Mutations in a minibinder against MhqR

The binder covers a surface of MhqR, an HTH-type transcriptional regulator from Actinomycetes, that spans a helix with exposed hydrophobic side chains, a neighboring loop of glycines and proline, and polar patches on other helices. Every structure and binding effect described here is a computed estimate, presumably reasonable but not measured.

Target sequence: MAEAVREASGTGDLGRSLGTVLRAYQQSVRGHVDDLPGGPRGFQVLSIAAGGACHNQATIAQLLGLDRTVMTYLVDDLEKRALVERRPDPADRRSRQVLLTTAGRRLLDDVSARISAVEEQLLAPLDEAERPLFREMVARIAQARPVDAVDSCDGPDVTC

Starting binder, 93 residues: SQEEKDKRPVDKKTAKKFLKFLKKLYEAELSPKESAKIFYAFLKKNGLTKKQAIRILKERDKKGDKEFKEIKKMAMLFLAKNPEDDDDFFSVR

This is the structural model for those sequences.
């Protein structure tokens, strides 16, 4: 009776499949990012800054759901490691632009290539024509969810 | 909910315990990986969320203590790197 009721609710199949895929992705990628400077969050900062759409430090923090103070310490560590440099942001005087150095770009490219290989292995059960469709569908679902606002009481409106 | 827990004030005993713990962790000079494990285990054991920990650090830093500056830097970097949050990694591209 209790088991049949849980199954009749109908939410387990999609949720179970998504959880399984997420766990497999995490397990496969973790070894490539845990030991990076700044860990997975450091890699995320490099990726967003490299994308070209936004270099504003406060905006990157908001996109990642990081407290602004935590983000400042993370970027300071990356800069001390010569992976990024900061420049004043003329559009937002209370924040800085975070720009990749040559070394930061090389690290990003190297790790990105390793992650891409892991992703292709994860998606191997799909036909090659299906893989870009799957990626696009997941991205569209994810983009429909708004990024949480910065929790600090000082958080400005984020523009990029 | 997690958001409601995050907004609750931390009592003074827990805040003092956390700050004393951080000083001991900093002075132990363990590897970053070992220190991070001990840091996260402390948060979990004491029911402290990341946001509560950040709040304690910011309040303590208002005293302007230069010795605390390095302890705060260590703790903030651990809070940025927390790998136990399963959602933290997947927006890297």
């Amino acid at each position: 009776m209790a088991e049949a009721v849980r199954e009749a609710s109908g939410t387990g199949d999609l949720g179970r499949s998504l959880g399984t895929v997420l766990r497999a992705y995490q397990q496969s990628v973790r070894g490539h990012v845990d030991d990076l400077p700044g860990g997975p969050r450091g890699f995320q900062v490099l990726s967003i800054a490299a994308g070209g759409a936004c270099h504003n430090q406060a905006t990157i923090a908001q996109l990642l759901g990081l407290d602004r103070t935590v983000m400042t310490y993370l970027v300071d560590d990356l800069e001390k490691r010569a992976l990024v440099e900061r420049r004043p942001d003329p559009a937002d005087r209370r924040s800085r632009q975070v720009l990749l150095t040559t070394a930061g770009r090389r690290l990003l490219d190297d790790v990105s290539a390793r992650i891409s290989a892991v992703e292709e292995q994860l998606l191997a059960p799909l036909d090659e024509a299906e893989r870009p469709l799957f990626r696009e569908m997941v991205a569209r679902i994810a983009q429909a969810r708004p990024v949480d606002a910065v929790d600090s009481c000082d958080g400005p409106d984020v523009t990029c | 909910s997690q958001e409601e827990k995050d907004k609750r004030p931390v009592d003074k005993k827990t805040a003092k315990k956390f700050l004393k713990f951080l000083k001991k962790l900093y002075e132990a000079e363990l590897s970053p990986k070992e220190s991070a494990k001990i840091f996260y285990a402390f948060l979990k054991k004491n029911g402290l969320t990341k946001k509560q920990a950040i709040r304690i650090l910011k309040e303590r830093d208002k005293k302007g203590d230069k010795e605390f500056k390095e302890i705060k830097k260590m703790a903030m970097l651990f809070l940025a790197k927390n790998p136990e949050d399963d959602d933290d990694f997947f927006s890297v591209r």

At the start, the binder's fourth and fifth helices lie against target D67, T69, V70, Y73 and L74, while its long C-terminal loop passes target G38, P40 and R41 and reaches S116. Each variant is made from, and compared with, the best design so far, called the reference.

The first mutation, A80Q, replaces an alanine in the binder's fifth helix that rests against target L74. The A80Q variant is predicted to bind the target about as well. The glutamine finds no lasting partner and the binder adopts a different pose, perhaps because the original one has little room for a longer side chain. The starting design remains the reference.

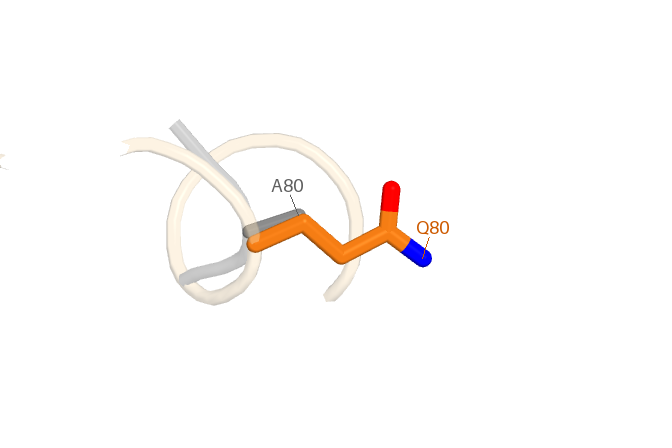
A80Q is shown with the old binder laid onto the new pose, the old side chain gray and the new one orange; target residues, blue elsewhere, are too distant to appear. These views use one predicted model apiece and draw its polar contacts as dashes; only those that persist from model to model count as bonds in the text.

M76F changes a methionine in the same helix that lies against target T69, V70 and Y73. As for this mutation, the binder ends up binding better in the prediction, and F76 enters the reference. Phenylalanine touches the same residues, so the gain probably comes from fit: a rigid, flat ring may cover this patch better than a flexible chain.

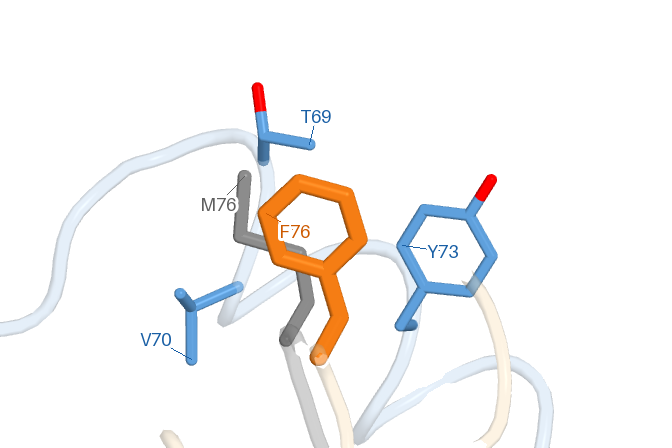
M76F is shown with target T69, V70 and Y73.

N82S/E84N alters two binder loop residues, neither in steady contact with the target. Following these mutations, the binder is expected to bind as tightly as the reference, and they are not kept. S82 grazes target R41 and N84 makes a backbone hydrogen bond to target R30, while binder K72 leaves target Y73. These small gains and losses may cancel.

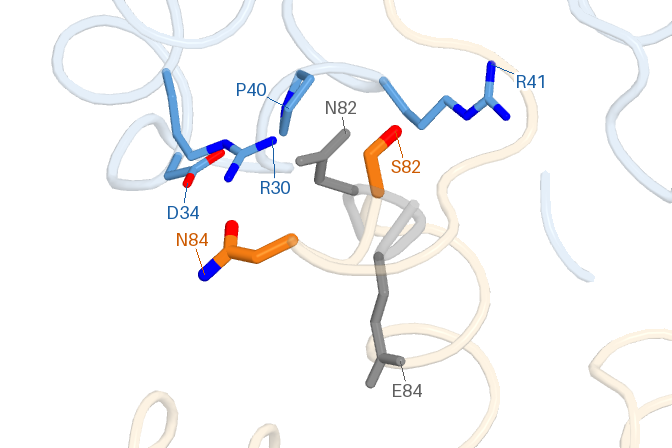
N82S/E84N is shown near target R30, D34, P40 and R41, with the old binder laid onto the new pose.

L77A/D88V shortens a fifth-helix leucine that touches target Y73 and D77, and replaces a loop aspartate with no steady contact in the current reference. Where these mutations are made, predicted affinity slips, so the reference stands. A77 only brushes target D77, and binder R93 loses its hydrogen bond to target S112. V88 meets target P40 and binder D85 pairs with target R41, but these apparently do not compensate. Lost leucine packing is a plausible cause, though neither mutation is tested alone.

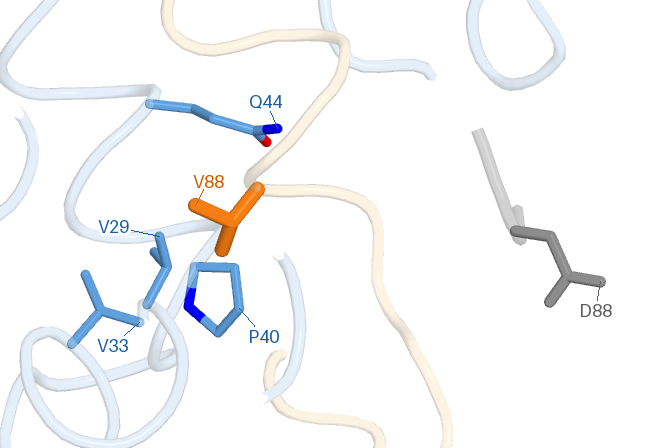
D88V is shown near target V29, V33, P40 and Q44, with the old binder laid onto the new pose.

F76I swaps the ring covering target T69, V70 and Y73 for isoleucine. The F76I variant is predicted to bind far worse, and F76 stays. The binder cannot be placed reliably, so there are no new contacts to read. Hydrophobicity alone seems insufficient: isoleucine branches close to the backbone and may lack the reach of either methionine or phenylalanine.

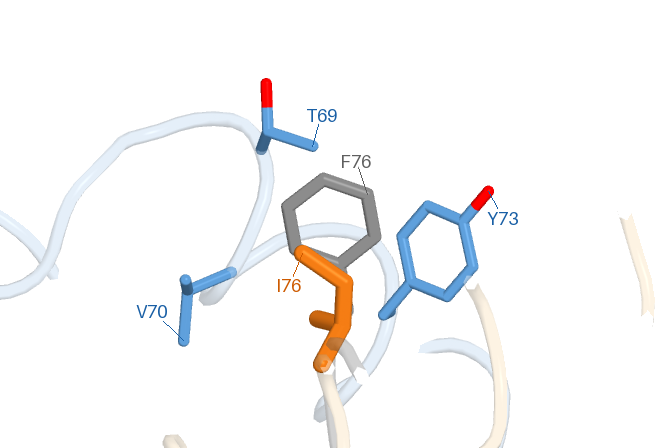
F76I is shown with target T69, V70 and Y73.

A80W puts tryptophan in place of the alanine touching target L74. With this mutation, the binder ends up with far weaker predicted binding, and A80 is retained. No dependable pose emerges. Together with the changed pose for glutamine, this suggests that the site is too tight for a large side chain.

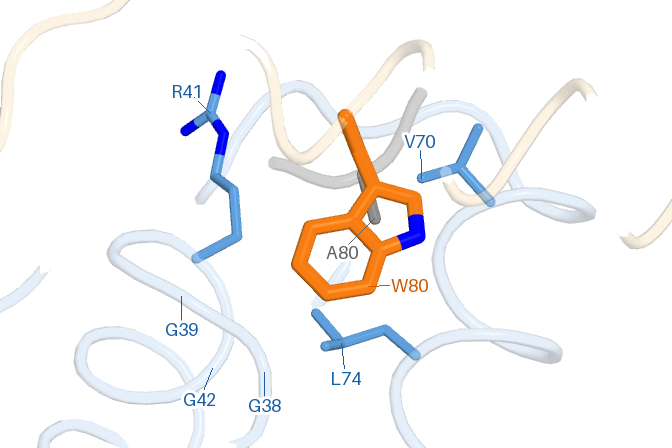
A80W is shown with target G38, G39, R41, G42, V70 and L74.

I54Y/E84Q replaces a fourth-helix isoleucine that sits against target D67 and V70, along with a loop glutamate that has no steady partner. Following these mutations, the binder is expected to bind far less tightly, and both are dropped. Its position on the target becomes uncertain. Crowding by the larger tyrosine is a reasonable guess, but its effect cannot be separated from that of E84Q.

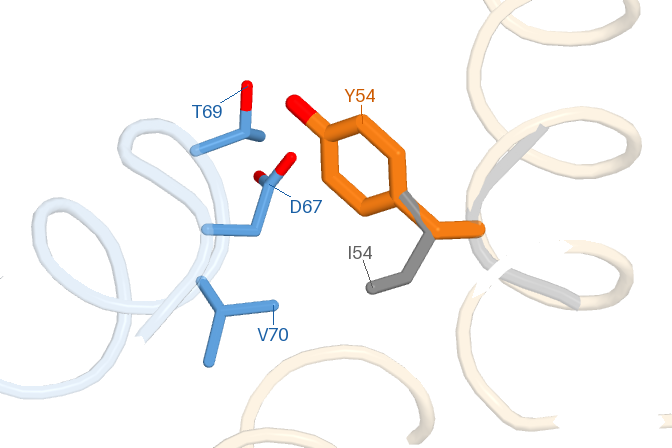
I54Y is shown near target D67, T69 and V70, with the variant laid onto the earlier design's pose.

N82P introduces proline at a loop position where asparagine has no lasting hold on the target. Where N82P is made, computed affinity climbs, and this variant becomes the reference. P82 nestles against target P40 and R41 and makes a backbone hydrogen bond to R30. Binder K81 gains a salt bridge with target D34, and binder F89 a backbone hydrogen bond to target Q26, although binder E84 nears the like charge of D34. Proline restricts the backbone and may hold the loop in a suitable shape, which the earlier serine would not enforce.

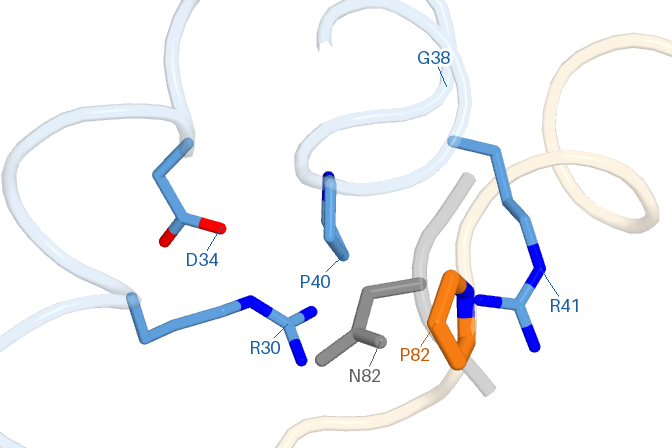
N82P is shown with target R30, D34, G38, P40 and R41.

F90W enlarges a loop phenylalanine that touches target L22. The F90W variant is predicted to bind about as well and is not carried forward. The tryptophan settles on target R30 and P40, while binder F89 gives up target P40 and Q26 and takes over L22. The neighboring rings roughly trade places, which may explain the even result.

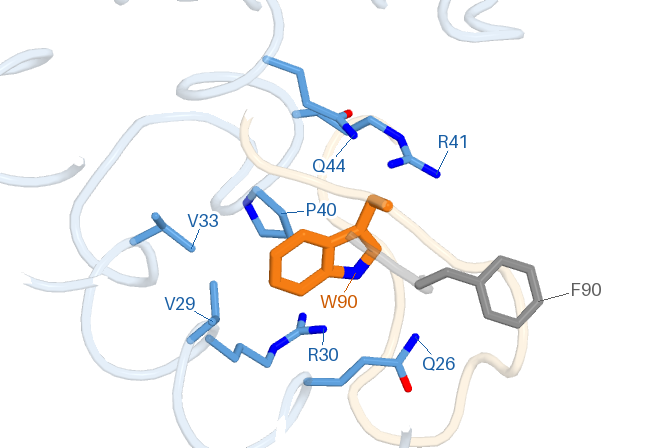
F90W is shown with target residues including Q26, R30, V33 and P40.

I54N/L79Y changes the isoleucine against target D67 and V70, and a fifth-helix leucine that just reaches V70. As for this pair, the binder ends up binding far worse in the prediction, leaving the reference unchanged. Neither new residue keeps a steady contact, and the pose is different. Losing hydrophobic cover over V70 may be responsible, with either mutation contributing.

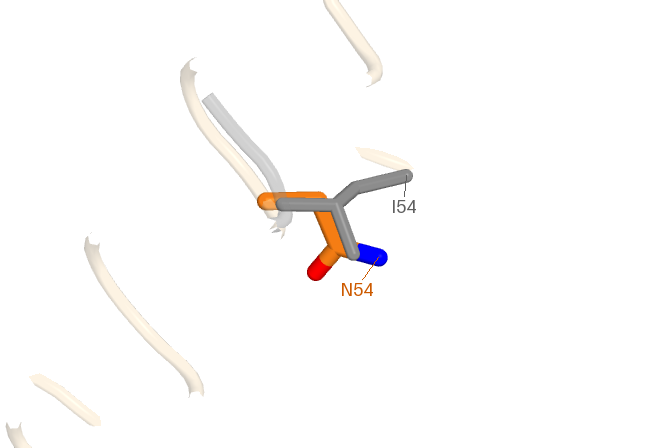
I54N is shown with the old binder laid onto the new pose and no target residue near enough to draw.

K72L/A80I alters two fifth-helix residues: a lysine that lies along target Y73 and hydrogen bonds to it, and the alanine beside target L74. Following these mutations, the binder is expected to bind far less tightly, and neither is kept. There is no trustworthy pose. The result fits a shortage of space at position 80, although removing the lysine could also matter.

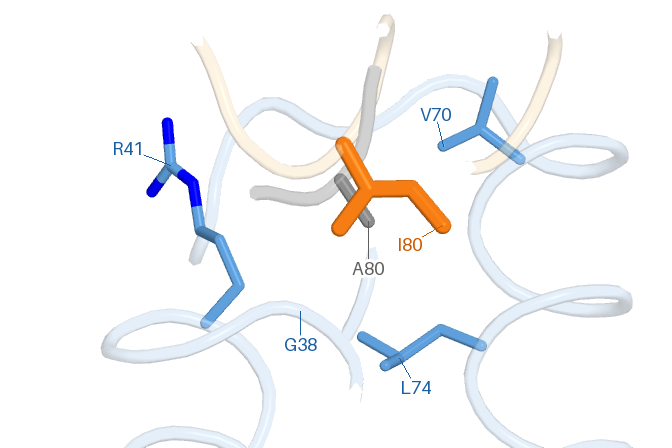
A80I is shown with target G38, R41, V70 and L74.

P32E/K81W replaces a third-helix proline with no steady contact, and a loop lysine that lies over target G38 and G39. That lysine also forms a salt bridge and hydrogen bond with target D34, while sitting near the positive R30. Where these mutations are made, predicted affinity climbs, and both join the reference.

W81 spreads across target D34, G38, G39 and P40, and E32 hydrogen bonds to the G38 backbone despite the nearby negative charge of target D77. The pose shifts: binder K33 now pairs with target D34 and binder K58 hydrogen bonds to target T69, while binder I54 and L77 release target V70 and Y73, respectively. Glycines leave the backbone exposed, which probably suits both a broad ring and a hydrogen bond acceptor.

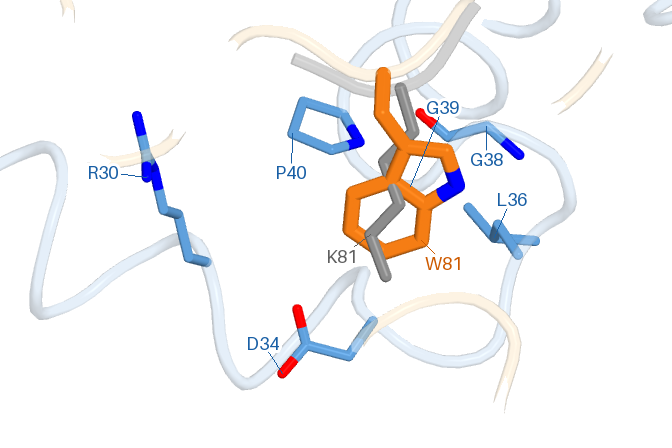
K81W is shown with target R30, D34, L36, G38, G39 and P40.

W81S exchanges the ring lying across target D34, G38, G39 and P40 for a small polar side chain. The W81S variant is predicted to bind far worse, so W81 stays. Serine only skims target G38 and R41, and the hydrogen bonds from binder E32 and K58 disappear. The tryptophan therefore seems both to cover the target loop and to support contacts elsewhere.

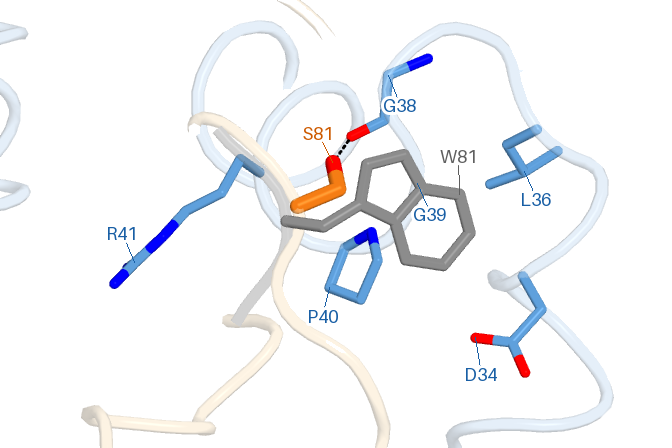
W81S is shown with target D34, L36, G38, G39, P40 and R41.

P82L/R93W replaces the proline against target P40 and R41, and the binder's terminal arginine. That arginine hydrogen bonds to target S116 and the S112 backbone, leans on I115 and forms a salt bridge with E119. With this pair, the binder ends up with far weaker modelled binding, and the reference holds. L82 scarcely reaches R41, W93 moves to target V33, and the shifted pose loses contacts from binder E32 and K33. Both a looser loop and the loss of the arginine's polar bonds could contribute.

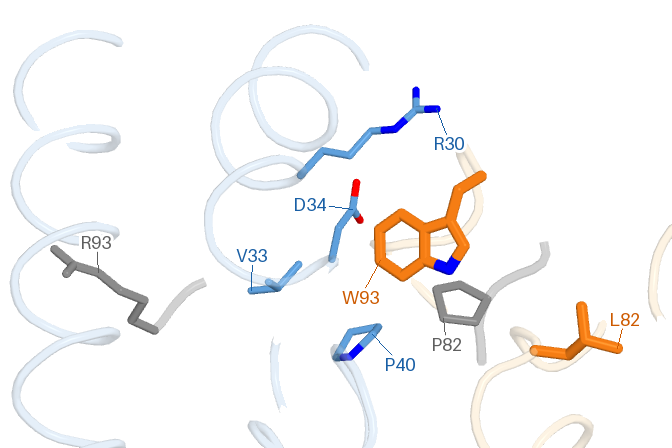
P82L/R93W is shown near target R30, V33, D34 and P40, with the old binder laid onto the new pose.

F76M/W81Y changes the ring on target T69, V70 and Y73, and the ring on target D34, G38, G39 and P40. Following these mutations, the binder is expected to bind less tightly, and they are set aside. Both new residues keep those partners, and Y81 even adds a hydrogen bond to D34, so the contacts alone do not explain the decline. The earlier advantage of phenylalanine over methionine suggests that F76M contributes; the effect of tyrosine remains unresolved.

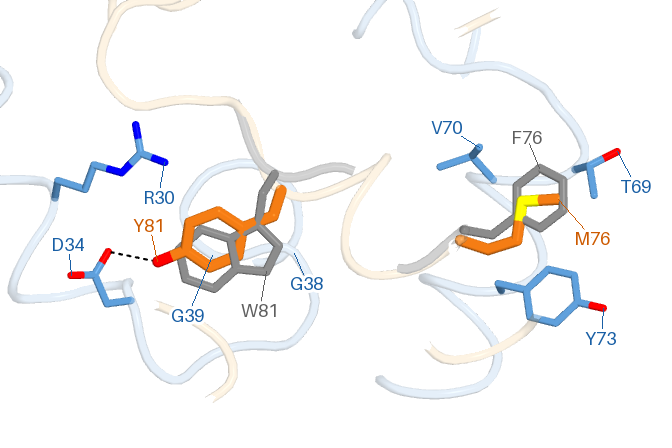
F76M/W81Y is shown with target R30, D34, G38, G39, T69, V70 and Y73.

E32K reverses the charge of the glutamate that hydrogen bonds to the target G38 backbone and lies near target D77. Where E32K is made, predicted affinity slips, and E32 is retained. Lysine loses that bond and approaches the positive target R81, while binder W81 loses touch with target P40. The missing acceptor and the new repulsion are likely reasons.

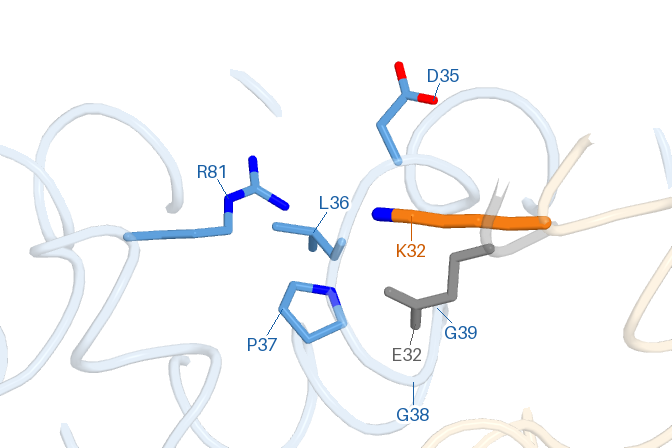
E32K is shown with target D35, L36, P37, G38, G39 and R81.

The best design overall carries P32E/M76F/K81W/N82P. It is predicted to bind far better than the start, with a confidently modelled interface.

Final binder: SQEEKDKRPVDKKTAKKFLKFLKKLYEAELSEKESAKIFYAFLKKNGLTKKQAIRILKERDKKGDKEFKEIKKMAFLFLAWPPEDDDDFFSVR

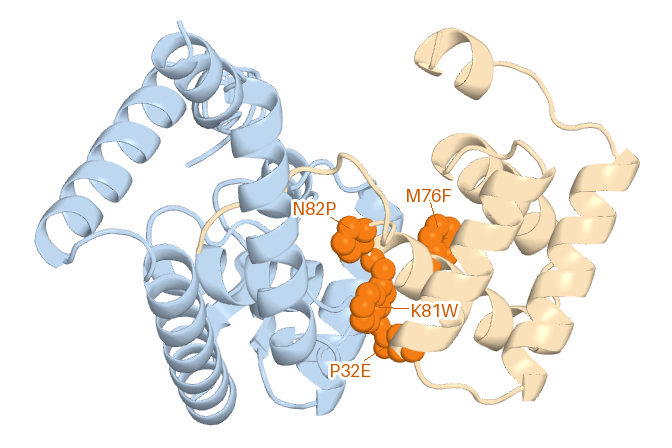
The whole final complex is shown with the target pale blue, the binder pale orange and the side chains that differ from the start as orange spheres.

For this target, the predictions favor aromatic side chains at two binder positions: phenylalanine at 76, over target T69, V70 and Y73, and tryptophan at 81, over the glycine loop. They also favor proline at binder position 82, beside target P40 and R41, and glutamate at 32, bonded to the target G38 backbone. A small alanine at binder position 80 appears to suit the close approach to target L74.

With less certainty, because they change only in pairs of mutations, the predictions favor keeping the binder's hydrophobic I54 and L77, its K72 against target Y73, and its R93 by target S116 and E119. They weigh against isoleucine at binder position 76, bulky hydrophobic residues at 80, a small polar residue at 81 and a positive charge at 32.